Designing a minibinder against ribosomal protein uL29

Our target is the bacterial large ribosomal subunit protein uL29.

Target sequence: MKTSEIRELTTAEIVEKIDNANEELVRMKMNHAVSPLDNPLRIRHTRRDIARLQTELRKRQLEEK

Starting binder: SLSPAERAALEFLFKVGGGPISAAEFREGIRDMSREERIETLEFLLRAYEKDIEELKDSDDEDDREDAEDSRSDRELVKKLLEEQ

Here is the predicted structure of the unmutated complex.
Amino acid sequence: MKTSEIRELTTAEIVEKIDNANEELVRMKMNHAVSPLDNPLRIRHTRRDIARLQTELRKRQLEEK
Amino acid sequence: SLSPAERAALEFLFKVGGGPISAAEFREGIRDMSREERIETLEFLLRAYEKDIEELKDSDDEDDREDAEDSRSDRELVKKLLEEQ
Repeated sequence: MKTSEIRELTTAEIVEKIDNANEELVRMKMNHAVSPLDNPLRIRHTRRDIARLQTELRKRQLEEK
Repeated sequence: SLSPAERAALEFLFKVGGGPISAAEFREGIRDMSREERIETLEFLLRAYEKDIEELKDSDDEDDREDAEDSRSDRELVKKLLEEQ
């Protein structure tokens, strides 16, 4: 997910996307969802997406208070 | 189903962070493998990084460019490690 797309989300949507992305990491690890049909770097991309979402969430929390 | 090399590569990717991977981290990840297993795992990783770079090279997104640069850095380390095998 791109940083520009994250800025268009509400804070609640950011929290939801963080939760969903963490669930996806768990599924990839438990189910080997990165079988021959998936890009194995999706694991790293998902982790980076979470970090980007968390950075924006923290930024908004500081701005609101 | 995953080949042994694919499984080893995925387990490695789950252990490392989101930034560029150091040579020490790569060497640690393959330390206990036989020479043949190391080559197969590194070749799989090489192909994975090349695909990732190709998918991201045309993006205008700054985050995609950063991801691509990390994959380029990792790719060069993998090439070097393959030469050492």

The structures and outcomes we discuss are computed, not measured, with each design judged at its predicted interface.

Our first trial is D52L. The binder's Asp52, in helix 3, rests against target Leu41, forms a salt bridge with Arg44 and hydrogen-bonds to His45. The swap is predicted to impair binding. No reliable bound structure emerges, but leucine cannot make either polar interaction, which may explain the loss.

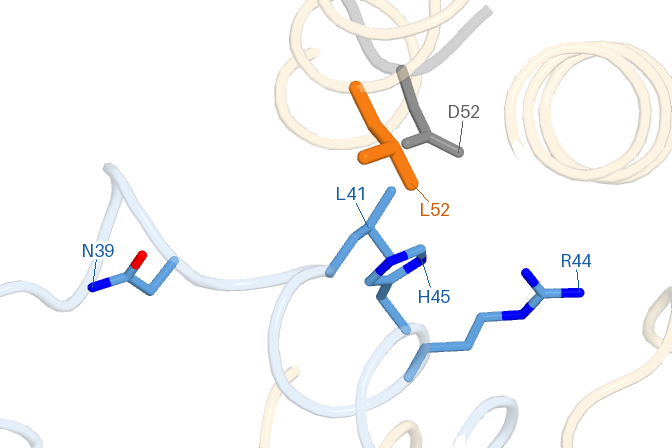
D52L beside target Asn39, Leu41, Arg44 and His45, with the old side chain gray, the new one orange and target residues blue. The close-ups each come from a single predicted structure, whose polar contacts are dashed; some don't hold up in repeat predictions, and the text doesn't count them.

Next, L10M changes a helix 1 leucine lying against target Pro40. It is predicted to be neutral. Methionine also reaches target Leu37 and Ile43, apparently to little effect, so our best design so far, the parent, stays unchanged.

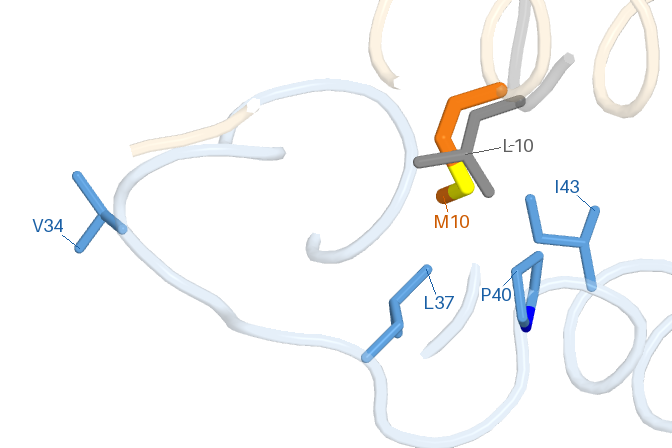
L10M with target Leu37, Pro40 and Ile43.

D63E lengthens a helix 4 aspartate that hydrogen-bonds to target Thr3 and pairs with Arg52. Predicted affinity is about the same, and we keep the parent. Retaining the charge may suffice, though the complex is too uncertain to tell.

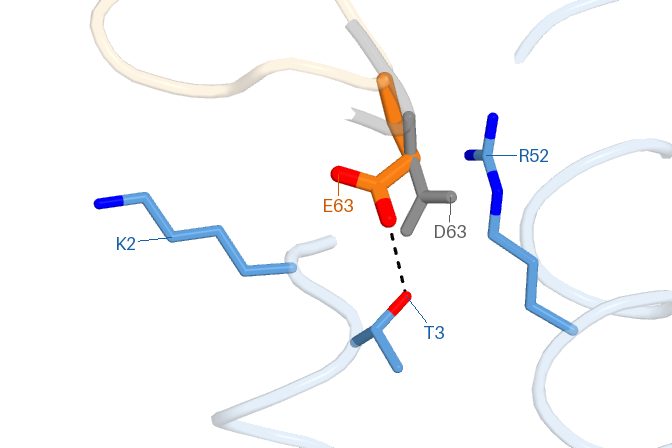
D63E near target Lys2, Thr3 and Arg52.

Along that helix, D74E alters an aspartate salt-bridged to target Arg44. The swap is predicted to be neutral and is set aside. The bridge survives, and shifts elsewhere may cancel out: binder Gly19 and Ile21 gain contacts with target Arg44, for example, while binder Ser71 loses its bond to it.

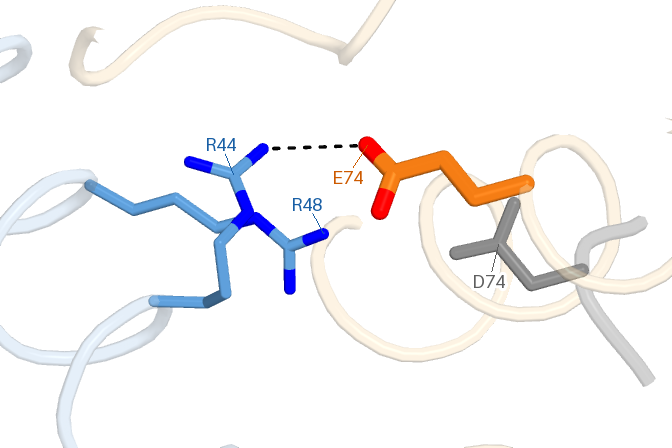
D74E with target Arg44 and Arg48.

Now we combine L2F, L10I, F14W and D52S. Binder Leu2 touches target His32, Ser35 and Pro36, and binder Phe14 lies against target Met28, Lys29 and Ile43; the other two we have met. Predicted affinity decreases. Without a trustworthy structure, we cannot single out a cause.

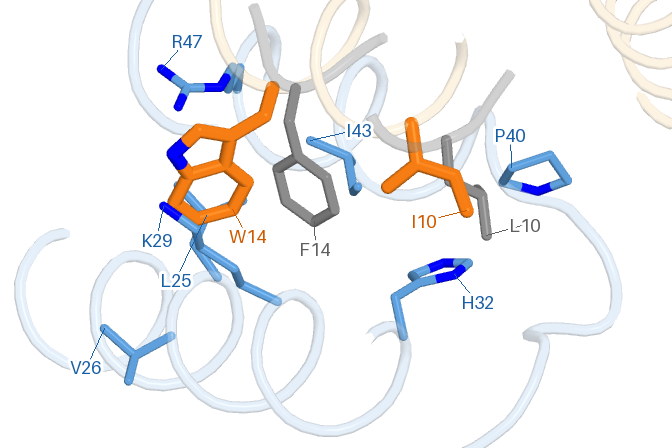
F14W and L10I among target Lys29, His32, Pro40 and Ile43.

K51M replaces a helix 3 lysine that has no lasting contact with the target. It is predicted to improve binding, giving us a new parent. Methionine settles against target Asn39, and this packing may outweigh losses elsewhere, including binder Glu66's salt bridge to target Arg48.

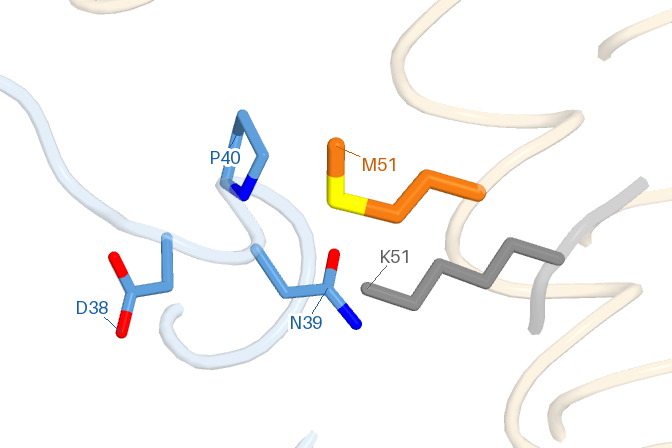
K51M beside target Asp38, Asn39 and Pro40.

One helical turn away, A48Q changes an alanine resting on target Pro40. This is predicted to be strongly deleterious. The binder can no longer be placed reliably; plausibly, there is no room for a longer, polar side chain against the proline ring.

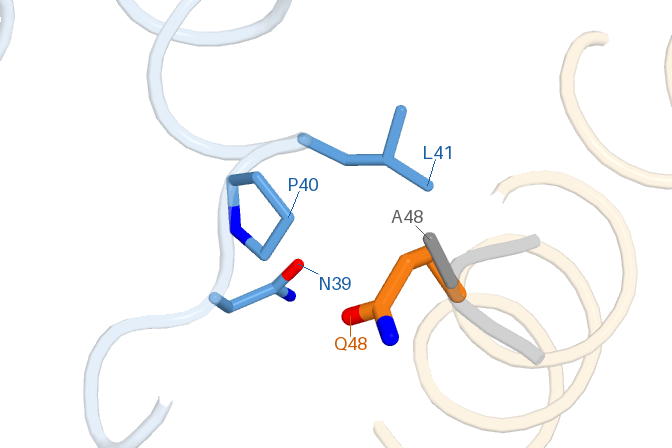
A48Q with target Asn39, Pro40 and Leu41.

The next trial joins R7H, D52S, E55S and D63M. Binder Arg7 grazes target His32, binder Asp52 and Glu55 both hydrogen-bond to target Asn39, and binder Asp63 engages target Thr3 and Arg52. Predicted affinity decreases sharply. The geometry is unresolved, but removing three acids facing an arginine-rich surface is a likely contributor.

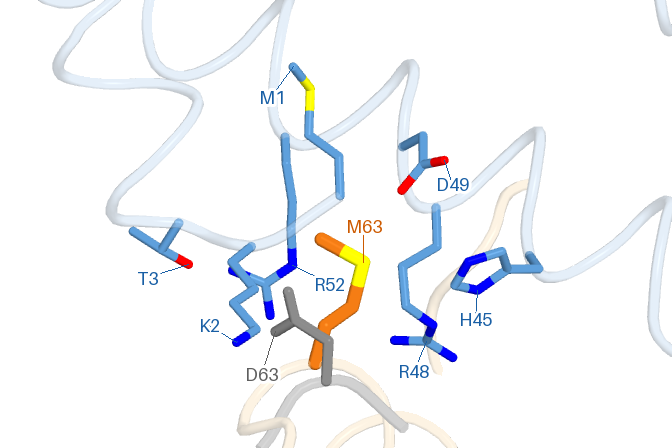
D63M near target Lys2, Thr3, Arg48 and Arg52.

In helix 4, D67N alters an aspartate that touches target His45, salt-bridges to Arg48 and has a backbone hydrogen bond with Arg44. The swap is predicted to boost binding, and we carry it forward. Asparagine stays against His45 and now hydrogen-bonds to Arg48. These contacts don't explain the gain, though a neutral amide might ease repulsion among the binder's nearby acids.

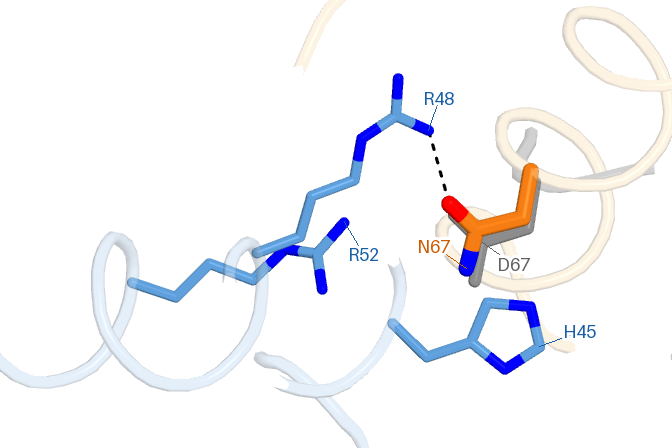
D67N with target His45, Arg48 and Arg52.

G18I takes us to a binder loop, where glycine's backbone hydrogen-bonds to target Arg48. Predicted affinity increases, and this becomes the parent. Isoleucine preserves that bond and leans on target Arg47 and Arg48, probably exploiting the hydrocarbon stretches of their side chains.

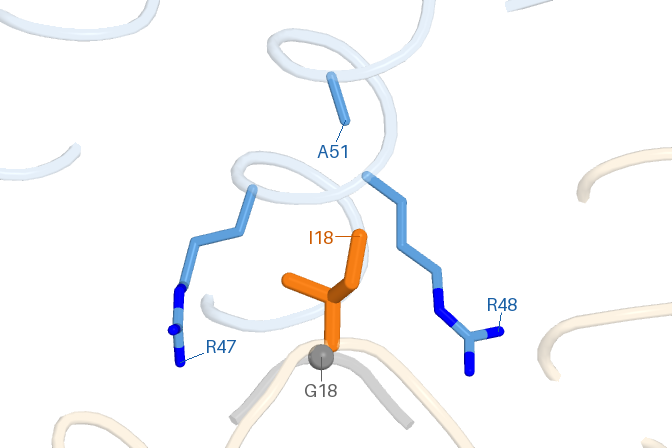
G18I beside target Arg47, Arg48 and Ala51.

Now consider L2Q, I21V, A23E and D63E. Binder Leu2 touches target His32, binder Ile21 skims target Arg44, binder Ala23 has no consistent partner, and binder Asp63 pairs with target Arg52. The set is predicted to be beneficial, so all four stay. Gln2 adds hydrogen bonds to target His32, while Glu63 bonds to target Thr3 and touches Arg52 without the salt bridge. The other two gain no contacts. The new hydrogen bonds may help, but we cannot assign credit, and D63E alone was predicted to be neutral earlier.

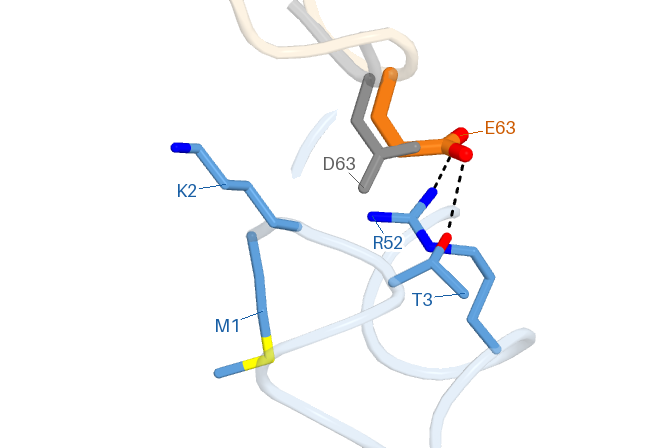
D63E with target Met1, Lys2, Thr3 and Arg52.

L10V, I18G, D52N and E63D come together next. On the target, the outgoing leucine touches His32 and Pro40, the isoleucine Arg47 and Arg48, the aspartate Asn39, Leu41 and His45, and the glutamate Thr3 and Arg52. The combination is predicted to diminish binding greatly. We get no dependable structure, perhaps because several contact patches are disturbed at once.

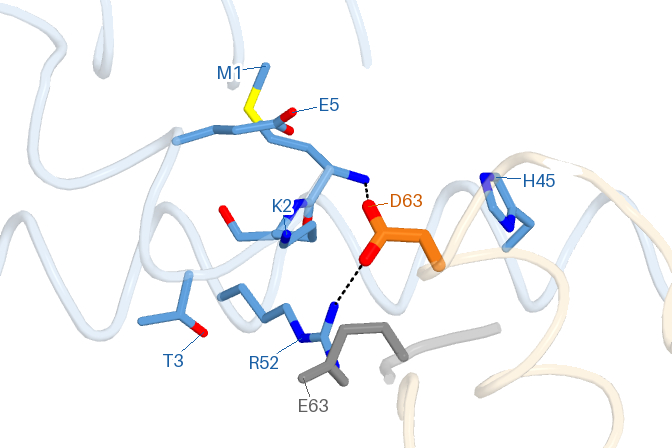
E63D near target Lys2, Thr3 and Arg52.

D52E extends the aspartate that, in this parent, hydrogen-bonds to target Asn39 and His45 and sits against Asn39 and Leu41. It is predicted to impair binding. Glutamate keeps both bonds but loses the Asn39 packing, and binder Phe14 and Glu63 lose hydrogen bonds to target Arg47 and Thr3, respectively. The extra length may nudge the binder out of position.

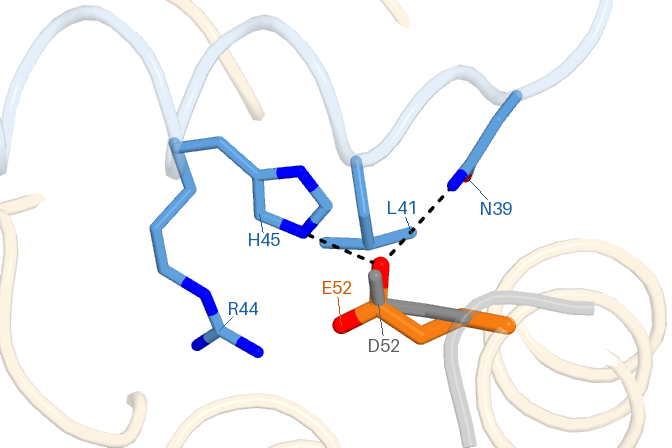
D52E among target Asn39, Leu41, Arg44 and His45.

Another trial combines F14V, Y49Q, E63R and D74E. The old residues meet, in order, the target's Met28, Lys29 and Ile43 patch, its Leu41, its Thr3 and Arg52, and its Arg44. Predicted affinity decreases steeply, and the bound arrangement is uncertain. Lost aromatic packing and a positive charge near target Arg52 could both contribute.

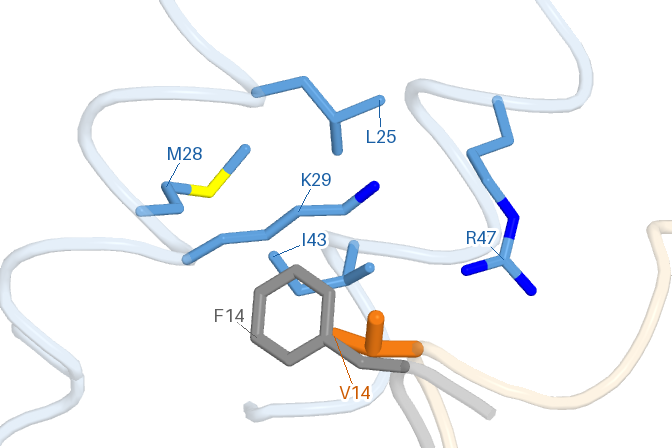
F14V with target Met28, Lys29, Ile43 and Arg47.

We turn to I18G, M51K, D52E and E55L. Binder Ile18 rests on target Arg47, while the other three all contact target Asn39. Together they are predicted to be highly deleterious. Glycine keeps only its backbone bond, Lys51 merely brushes target Asp38, and Leu55 finds no steady partner. Glu52 gains a salt bridge to target Arg44, which apparently cannot offset the thinner contact around Asn39 and Arg47.

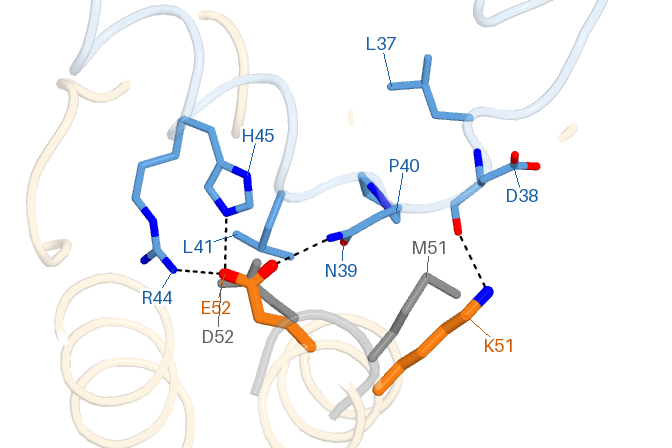
D52E and M51K near target Asp38, Asn39, Arg44 and His45.

I18W puts tryptophan in place of the loop isoleucine that lies on target Arg47 and bonds through its backbone to Arg48. The swap is predicted to diminish binding severely. Tryptophan touches target Arg47, Arg48 and Ala51, but the backbone bond disappears, suggesting that the bulky ring displaces the loop.

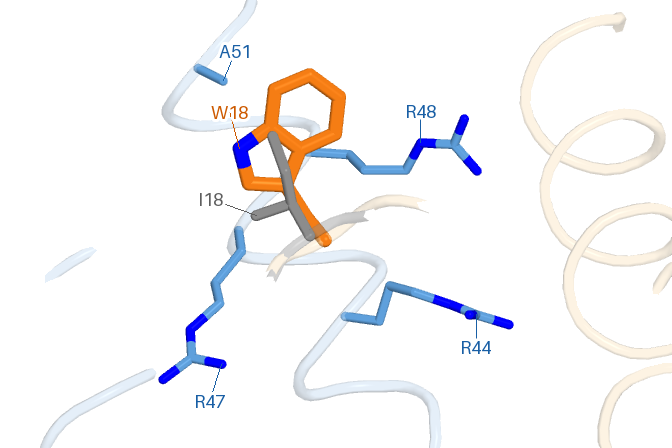
I18W beside target Arg47, Arg48 and Ala51.

Our best design therefore carries L2Q, G18I, I21V, A23E, K51M, D63E and D67N. It is predicted to bind far better than the start, and its interface is modelled with confidence.

Final binder: SQSPAERAALEFLFKVGIGPVSEAEFREGIRDMSREERIETLEFLLRAYEMDIEELKDSDDEEDRENAEDSRSDRELVKKLLEEQ

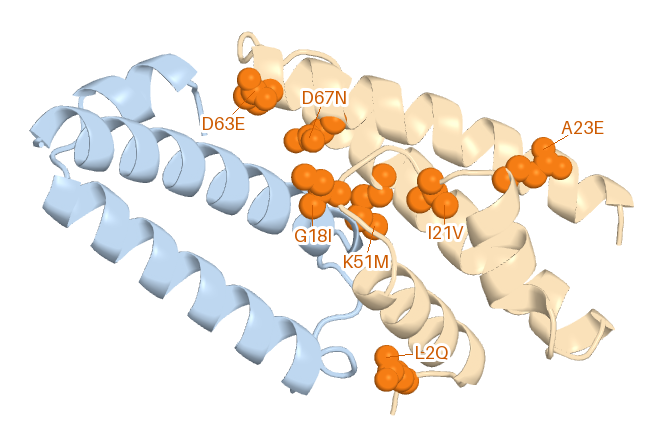
The final complex, with the target pale blue, the binder pale orange and side chains that differ from the start as orange spheres.

So what does this target want? The predictions favor hydrophobic cover for its Met28, Pro40, Leu41 and Ile43, supplied by binder Leu10, Leu13, Phe14, Phe44, Tyr49 and a small Ala48. Around target Asn39, they favor binder Met51 for packing, with Glu55 and the short Asp52 for hydrogen bonds. Target Arg44, Arg47 and Arg48 are met by the binder's backbone, a medium-sized hydrophobic Ile18, acidic Asp70 and Asp74, and neutral Asn67. At the edges, the binder's polar Gln2 and Glu63 fit, though their individual value is uncertain.

The predictions argue against glutamine at binder position 48, tryptophan at 18, leucine or glutamate at 52, and stripping several interface contacts at once. Here, extra packing seems to help most when the side chain fits and nearby hydrogen bonds survive.